# Reading a nanobody interface with PilT, variant by variant

The target was a bacterial protein annotated as twitching motility protein PilT, possibly just one domain of it.

Target sequence: MSGLTYDTGALIAAEANDRLLWSLHSAALTHGIVPTVPAGVLGEVWRGGPQHNLSRALKGCRIEPLVESRARAIGVLAASSGLDDTVDLAVTEGALRRGDAVVTSNRSDIELAAGGQRIVIHDV

The binder was a 116-residue nanobody, with this starting sequence: EVQLQASGGGLVQAGGSLRLSCAASRSTLKNLLFGWYRQAPGKQRELVASIFNGRSTYYPDSVKGRFAISRDNAENTVYLQMNSLKPEDTAVYYCNTLASKGRQFWGQGTQVTVSS

Predicted structure:
């Protein structure tokens, strides 16, 4: 089982107690996989709580901060893909670098950000 | 960007039923989570039903078994079937959506009045 990167739709699914998301998340934890959440994705969904299911999911995740080196890599991907959505680019850049599958509710945005690069997607 | 229009409210006798609908008129963002909320005078707005991506539903105990949410993905419309209505269900009912970028949109409310 590959590593996983979660986008905003995945975290919305987590808070909504969606069975597809929680099956995948539980399987990842059982295989010793720690899914990555880019910090910008967290910023799109966190509203100060209580968000009980989201909080529970995040305990099993690693939050990847947007440090300068990541921002520069995201910018390079923006130039090659033609996109400017920093959060989608952060999800895509990180997944490509780590060899992760992306868990998303918006496959087309991730594929566009990948700019023709092969990327595995789990739809939720 | 997303316009939500809630309708179907009205006056009904206790034990009766109503079906509310909520149509999203713009679709530039993918709407992931639809919710129905209600607010009675002097009370805070409370969630009464939600549906994620047409499949994962939630109901609080106060309405579980009486209310049913459903979604028509083709028309981007959400419904709330309210059965066995009680006077305490009297409220303004609102729909909202949480879209793929974490953006939340609210509709105009529709009044539901349940007479004893």
């Amino acid at each position: 089982m590959s590593g996983l990167t979660y986008d905003t739709g995945a975290l919305i699914a987590a808070e909504a107690n969606d069975r597809l998301l929680w099956s995948l998340h539980s399987a990842a934890l059982t295989h010793g996989i720690v899914p990555t959440v880019p910090a910008g994705v967290l910023g799109e969904v966190w509203r100060g709580g209580p968000q009980h299911n989201l909080s529970r999911a995040l305990k099993g995740c690693r939050i990847e901060p947007l440090v300068e080196s990541r921002a520069r890599a995201i910018g390079v991907l923006a130039a090659s893909s033609g996109l400017d959505d920093t959060v989608d680019l952060a999800v895509t850049e990180g997944a490509l670098r780590r060899g992760d599958a992306v868990v998303t509710s918006n496959r087309s945005d991730i594929e566009l950000a990948a700019g023709g690069q092969r990327i595995v997607i789990h739809d939720v | 960007e997303v316009q939500l229009q809630a309708s179907g409210g009205g006056l009904v006798q206790a034990g009766g039923s109503l079906r509310l609908s909520c149509a999203a008129s713009r679709s530039t963002l993918k709407n992931l989570l639809f919710g129905w909320y209600r607010q009675a005078p002097g009370k805070q707005r409370e969630l009464v039903a939600s549906i994620f991506n047409g499949r994962s539903t939630y109901y609080p105990d106060s309405v579980k078994g009486r209310f049913a949410i459903s979604r028509d993905n083709a028309e981007n419309t959400v419904y709330l079937q309210m059965n066995s209505l009680k006077p305490e269900d009297t409220a303004v009912y609102y729909c909202n959506t949480l879209a793929s970028k974490g953006r939340q949109f609210w509709g105009q409310g529709t009044q539901v009045t349940v007479s004893s």

All the structures and binding effects here came from computation, not measurement. Numbering is sequential along each chain rather than following an antibody scheme.

The starting design engaged the target with all its CDR loops. In CDR1, Leu32 rested against the target's Ile12 and Ser105, while Lys30 hydrogen-bonded to the Ser105 backbone. In CDR2, Phe52 covered the target's helical Ile12, Ala13 and Ala16. Beside it, Arg55 and Ser56 met the target's Asp18, and Asn53 and Arg55 bonded to the backbone of its Val124. In CDR3, Leu98 touched the target's Ile12, Lys101 formed salt bridges with its Glu44, Asp85 and Asp88, and Gly102 made a backbone hydrogen bond to its Arg47.

Each variant was built on, and compared with, the best design so far, which I call the template. Substitutions always refer to the binder.

## 1. S56G and Y58D

If S56G and Y58D were made together, binding would probably be badly compromised. Ser56 had hydrogen-bonded to the target's Asp18, which a glycine side chain cannot do, while Tyr58 had no stable contact. The variant could not be placed reliably on the target, and neither substitution could be singled out.

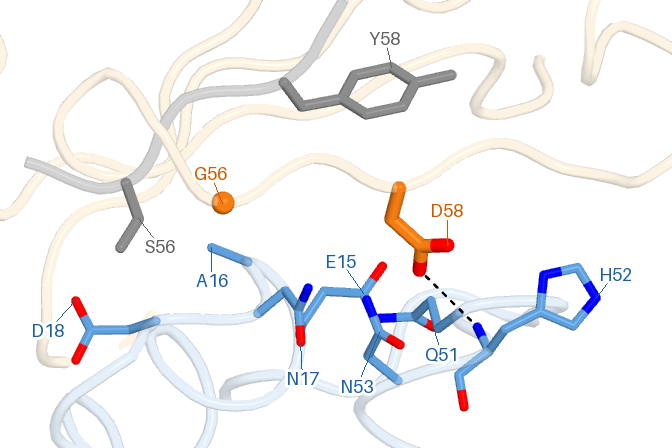
S56G and Y58D near the target's Asn17 and Asp18, with old side chains gray, new ones orange and target residues blue. Dashes in these pictures mark polar contacts in a single prediction; some don't hold up in repeat predictions, and the text doesn't count them.

## 2. L29F, L32I and L98R

L29F, L32I and L98R together improved predicted binding. Position 29 stayed out of contact, and Ile32 touched the target's Ile12 and Ser105 as leucine had. Arg98 kept the Ile12 contact and added a hydrogen bond to the target's Val45 backbone, despite the like charge of Arg47 nearby. Arginine's greasy stem and polar tip may suit both jobs, though the credit belonged to the set.

The binder's Leu33 also joined in against Ile12, while Gly102 lost its hydrogen bond. This variant became the template.

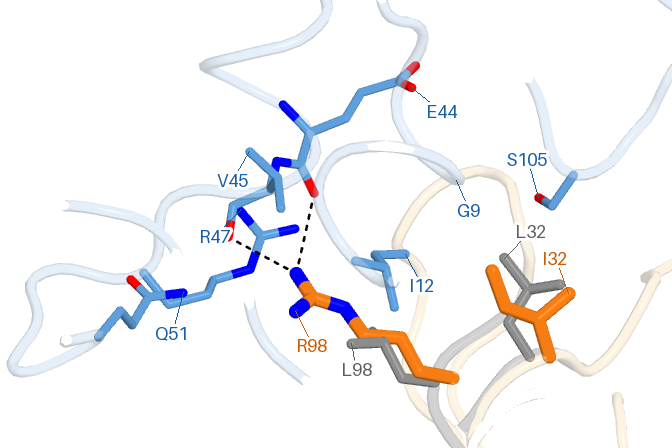
L98R and L32I with the target's Ile12, Val45, Arg47 and Ser105.

## 3. R98I, S100G and K101R

If I had to sum up the prediction for R98I, S100G and K101R, it was "much worse." No trustworthy pose emerged. Isoleucine could not replace Arg98's side-chain hydrogen bond, and arginine, though still positive, may have fitted the target's Glu44, Asp85 and Asp88 less well than Lys101. Ser100 had only grazed the surface.

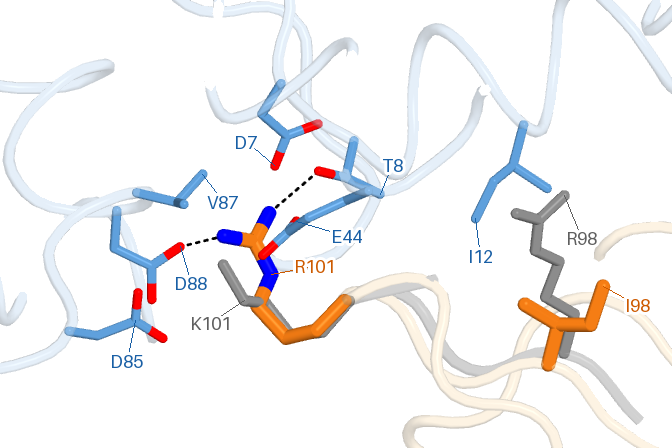
K101R and R98I with the target's Ile12, Glu44, Asp85 and Asp88.

## 4. L33M and N53H

With L33M and N53H, binding would probably suffer greatly. Leu33 had leaned on the target's Ile12, and Asn53 had bonded to its Val124 backbone. Flexible methionine or a bulkier histidine ring might have disturbed these fits, but the pose was too uncertain to tell.

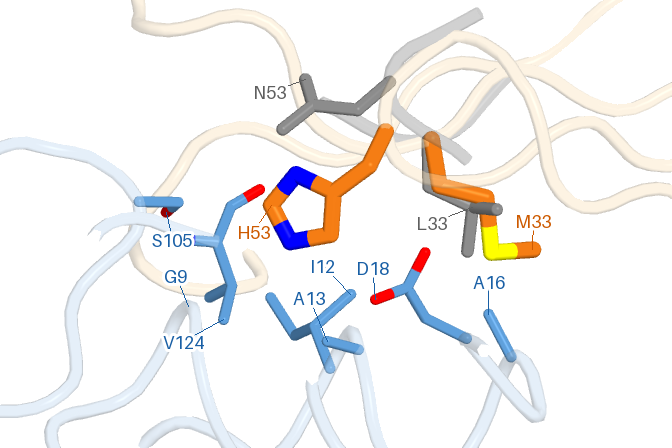
N53H and L33M laid onto the template's pose, near the target's Ile12 and Val124.

## 5. I32F, S56K and R98S

I32F, S56K and R98S sharply weakened predicted binding, leaving no dependable pose. Phenylalanine may have crowded Ile32's spot by the target's Ile12, and serine lacked Arg98's reach toward its Val45. Lysine looked a plausible partner for the target's Asp18, but any benefit was hidden in the combination.

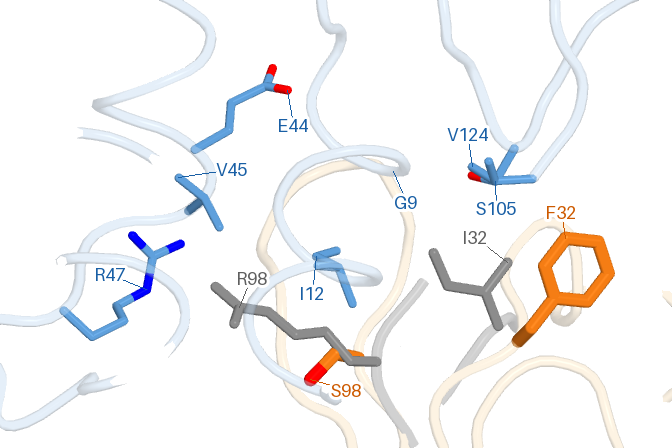
R98S and I32F laid onto the template's pose, near the target's Ile12, Val45 and Ser105.

## 6. F52L, N53P and G102S

For F52L, N53P and G102S, the computed verdict was "far worse," with the placement unresolved. Leucine offered less surface than Phe52 to the target's helix, and proline could not donate a hydrogen bond to its Val124. Serine added bulk where Gly102 had skimmed the target. Any of these could have mattered.

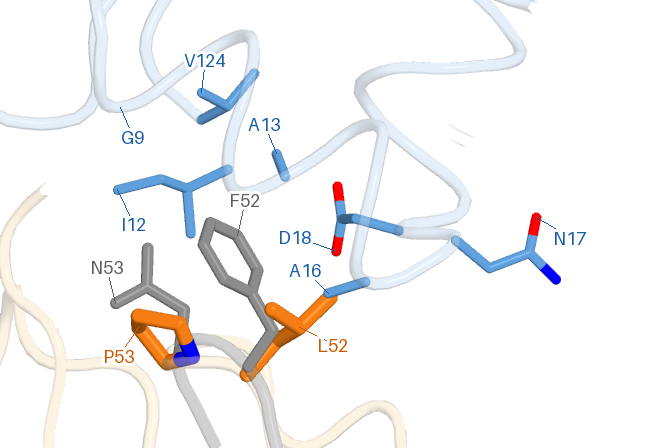
F52L and N53P laid onto the template's pose, near the target's Ile12, Ala16 and Val124.

## 7. R55F

Making R55F alone would probably damage binding severely. Arg55 had paired with the target's Asp18, lain against its Leu20 and bonded to its Val124 backbone. The variant found no reliable pose, suggesting that a hydrophobic ring could not stand in for those polar interactions.

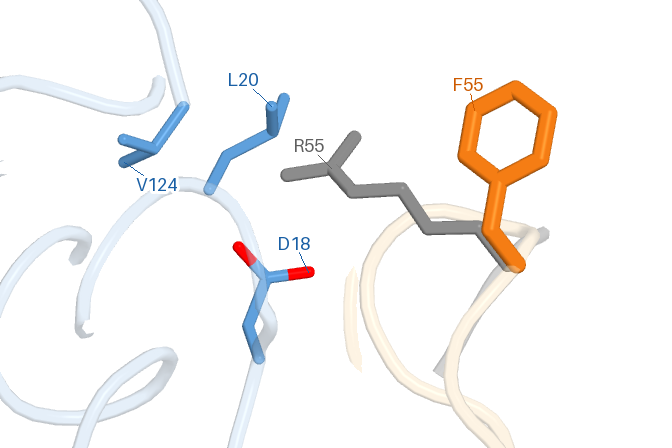
R55F laid onto the template's pose, with the target's Asp18, Leu20 and Val124.

## 8. L33M, R55E and A99V

L33M, R55E and A99V greatly reduced predicted binding and left the pose uncertain. Glutamate put a negative charge where Arg55 had met the target's Asp18, making repulsion a natural suspect. The other substitutions, both near the target's Ile12, could not be judged separately.

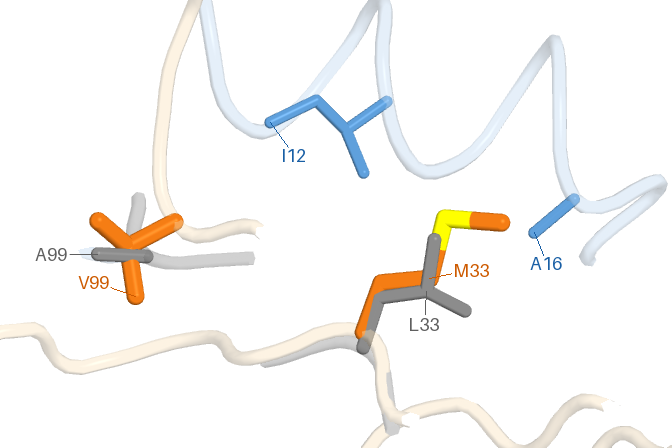
L33M and A99V laid onto the template's pose, beside the target's Ile12 and Ala16.

## 9. R98V

My summary of the prediction for R98V was "much worse." Valine still touched the target's Ile12, but the bond to its Val45 backbone disappeared, as did Lys30's bond to its Ser105. Arginine's reach and hydrogen bonding apparently outweighed the cost of sitting near the target's Arg47.

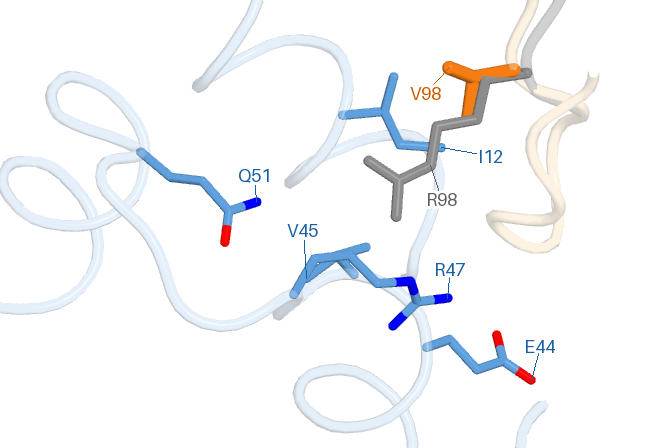
R98V with the target's Ile12, Val45 and Arg47.

## 10. S56G and G102S

Were S56G and G102S combined, binding would be expected to fall steeply. One removed a hydrogen bond to the target's Asp18, and the other added a side chain near its Glu44 and Arg47. Without a credible pose, their contributions remained unclear.

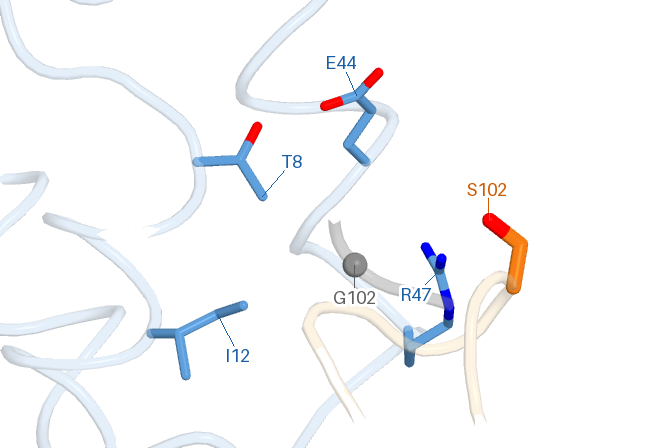
G102S laid onto the template's pose, near the target's Thr8, Glu44 and Arg47.

## 11. L33M, F52H and S100Y

L33M, F52H and S100Y weakened modelled binding substantially. His52 hydrogen-bonded to the target's Asp18 but gave up Phe52's contacts with Ile12 and Val124. Met33 spread to the target's Glu15 and Ala16, Tyr100 reached its Asn106, Tyr58 met its Asn17, and Arg98 paired with its Glu15.

Meanwhile, Lys30 let go of the target's Ser105 and Arg55 left its Leu20. The new contacts seemingly could not repay the loss of established ones.

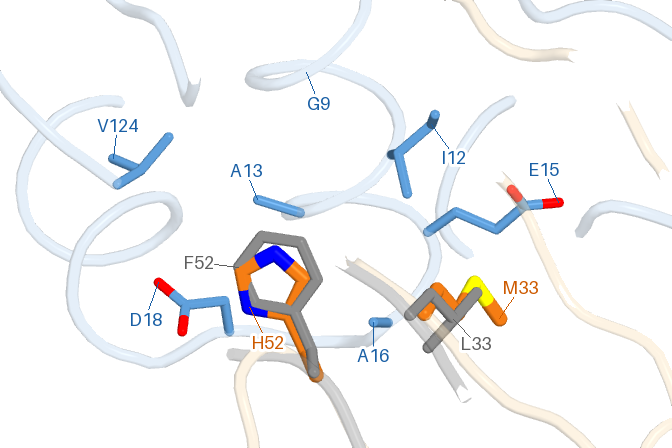
F52H and L33M with the target's Ile12, Glu15, Ala16 and Asp18.

## 12. G102R

Put briefly, the forecast for G102R was "far worse," and no convincing pose remained. Gly102 had lightly brushed the target's Thr8, Ile12, Glu44 and Arg47. That spot may have had little room for a side chain, or the loop may have needed glycine's backbone freedom.

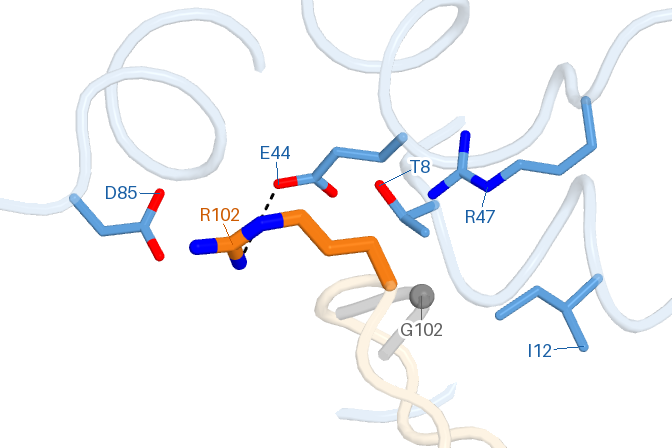
G102R near the target's Thr8, Glu44, Arg47 and Asp85.

## 13. R55Q

If R55Q were introduced, binding would probably drop a long way. Glutamine can donate hydrogen bonds, but it is shorter than arginine and cannot form a salt bridge with the target's Asp18. The pose again became unreliable, suggesting that polarity alone was insufficient.

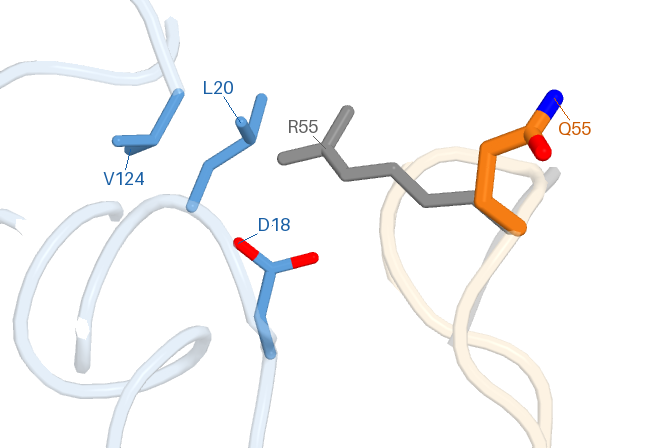
R55Q laid onto the template's pose, with the target's Asp18, Leu20 and Val124.

## 14. Q104E

Q104E strengthened predicted binding. Neither glutamine nor glutamate held a lasting contact with the target, so the contacts did not explain the gain. This variant became the template.

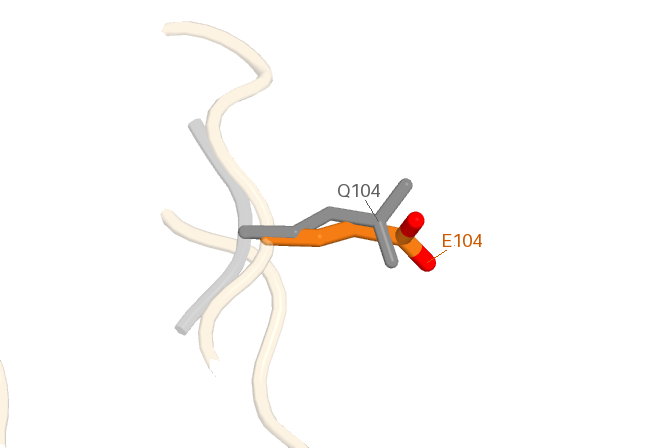
Q104E, with no target residue close enough to be drawn.

## 15. N31L and Y58D

In a word, the prediction for N31L with Y58D was "better." Position 31 remained out of contact, while Asp58 now grazed the target's Ala16, Asn17 and Asn53. The binder's Ser56 gained a hydrogen bond to the target's Arg19 backbone, perhaps because CDR2 settled differently.

Both substitutions entered the template. Y58D had also appeared in variant 1, so its company or background evidently mattered.

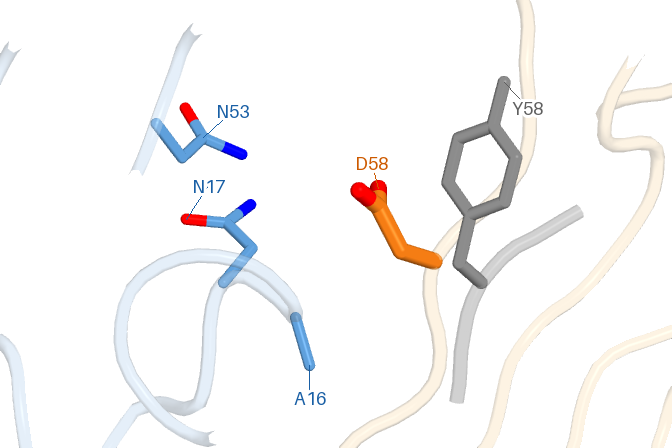
Y58D near the target's Ala16, Asn17 and Asn53.

## 16. S50K

With S50K in place, binding would probably be heavily impaired. Ser50 had only skimmed the target's Ala16, whereas lysine pressed against it and bonded to the Glu15 backbone. These added contacts did not explain the loss, though confining a long, charged side chain may have been costly.

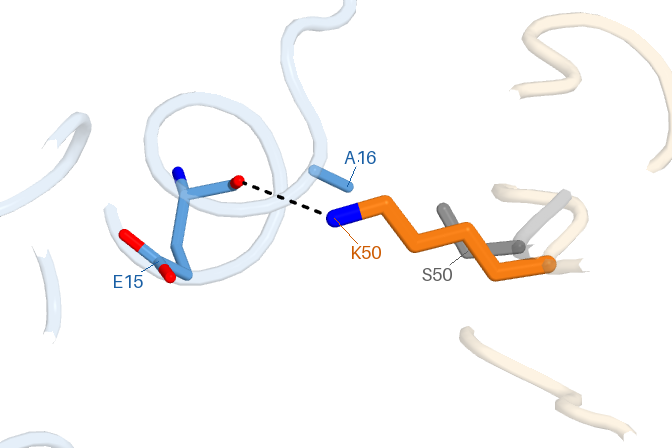
S50K beside the target's Glu15 and Ala16.

## 17. S56N and G102S

S56N and G102S lowered predicted binding by a wide margin. Asn56 traded the hydrogen bond to the target's Asp18 for added bonds to its Asn17 and Arg19. Ser102 bonded to the target's Glu44 backbone, while Arg98 lost its hold on Glu44 and Val45 and paired with Glu15. Serine may have displaced the arginine, although neither substitution was tried alone.

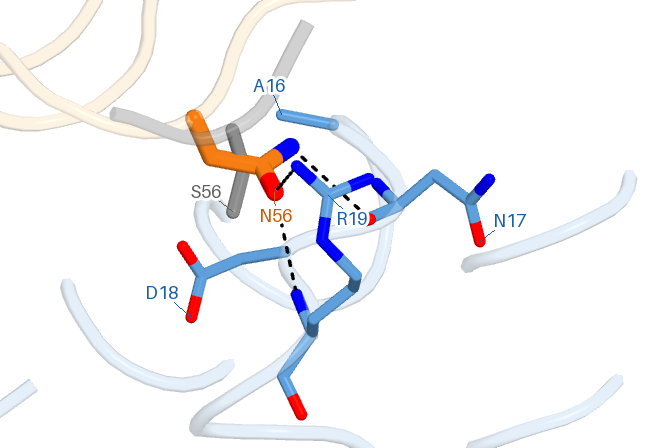
S56N with the target's Asn17, Asp18 and Arg19.

## 18. S56G

My word for the computed effect of S56G was "neutral." Glycine gave up the hydrogen bonds to the target's Asp18 and Arg19, and Arg55 slipped off its Leu20. Ser56's contacts therefore seemed dispensable in this template, a reason not to blame S56G alone for variants 1 and 10. The template kept serine.

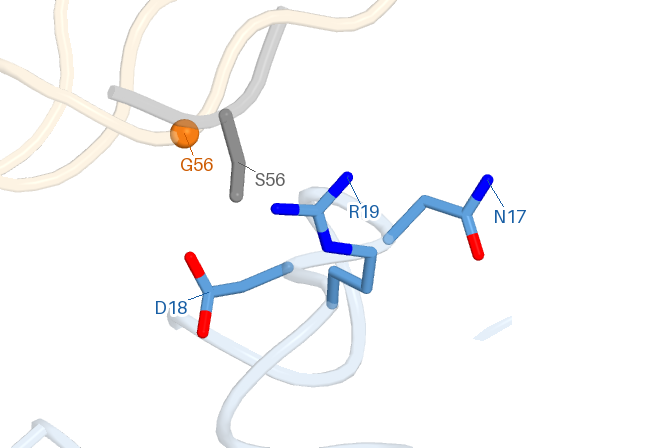
S56G near the target's Asn17, Asp18 and Arg19.

## What this target wants

The best design was variant 15, carrying L29F, N31L, L32I, Y58D, L98R and Q104E. Its interface was modelled with confidence, and its predicted binding was far better than the starting design's.

Final sequence: EVQLQASGGGLVQAGGSLRLSCAASRSTFKLILFGWYRQAPGKQRELVASIFNGRSTDYPDSVKGRFAISRDNAENTVYLQMNSLKPEDTAVYYCNTRASKGREFWGQGTQVTVSS

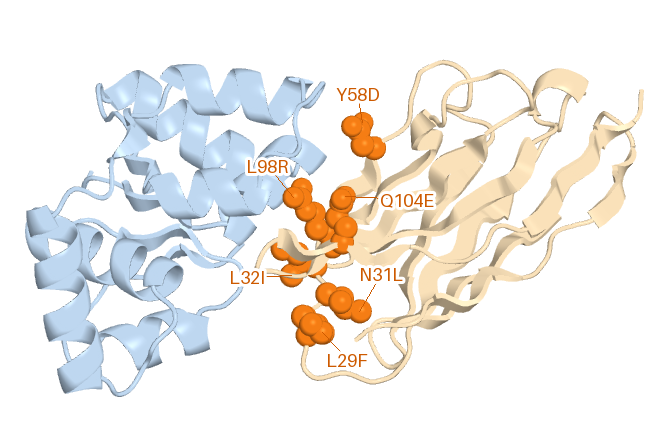
The final complex, with the target pale blue, the binder pale orange and side chains that differ from the start as orange spheres.

The predictions favored hydrophobic cover for the target's Ile12 and neighboring alanines, supplied by the binder's Ile32, Leu33 and Phe52. Around that core, Lys101 met the target's acidic cluster, and Lys30 and Asn53 bonded to its backbone. These positions were never varied alone, so their individual preferences remained tentative.

The clearest support was for arginine at binder positions 55 and 98, the former pairing with the target's Asp18 and the latter reaching the backbone of its Glu44 and Val45. The predictions also favored glycine at 102 and a small residue at 50, while 56 tolerated glycine in the final template and peripheral 104 preferred glutamate. They argued against replacing either arginine, enlarging positions 50 or 102, and trading established contacts for a larger collection of new ones.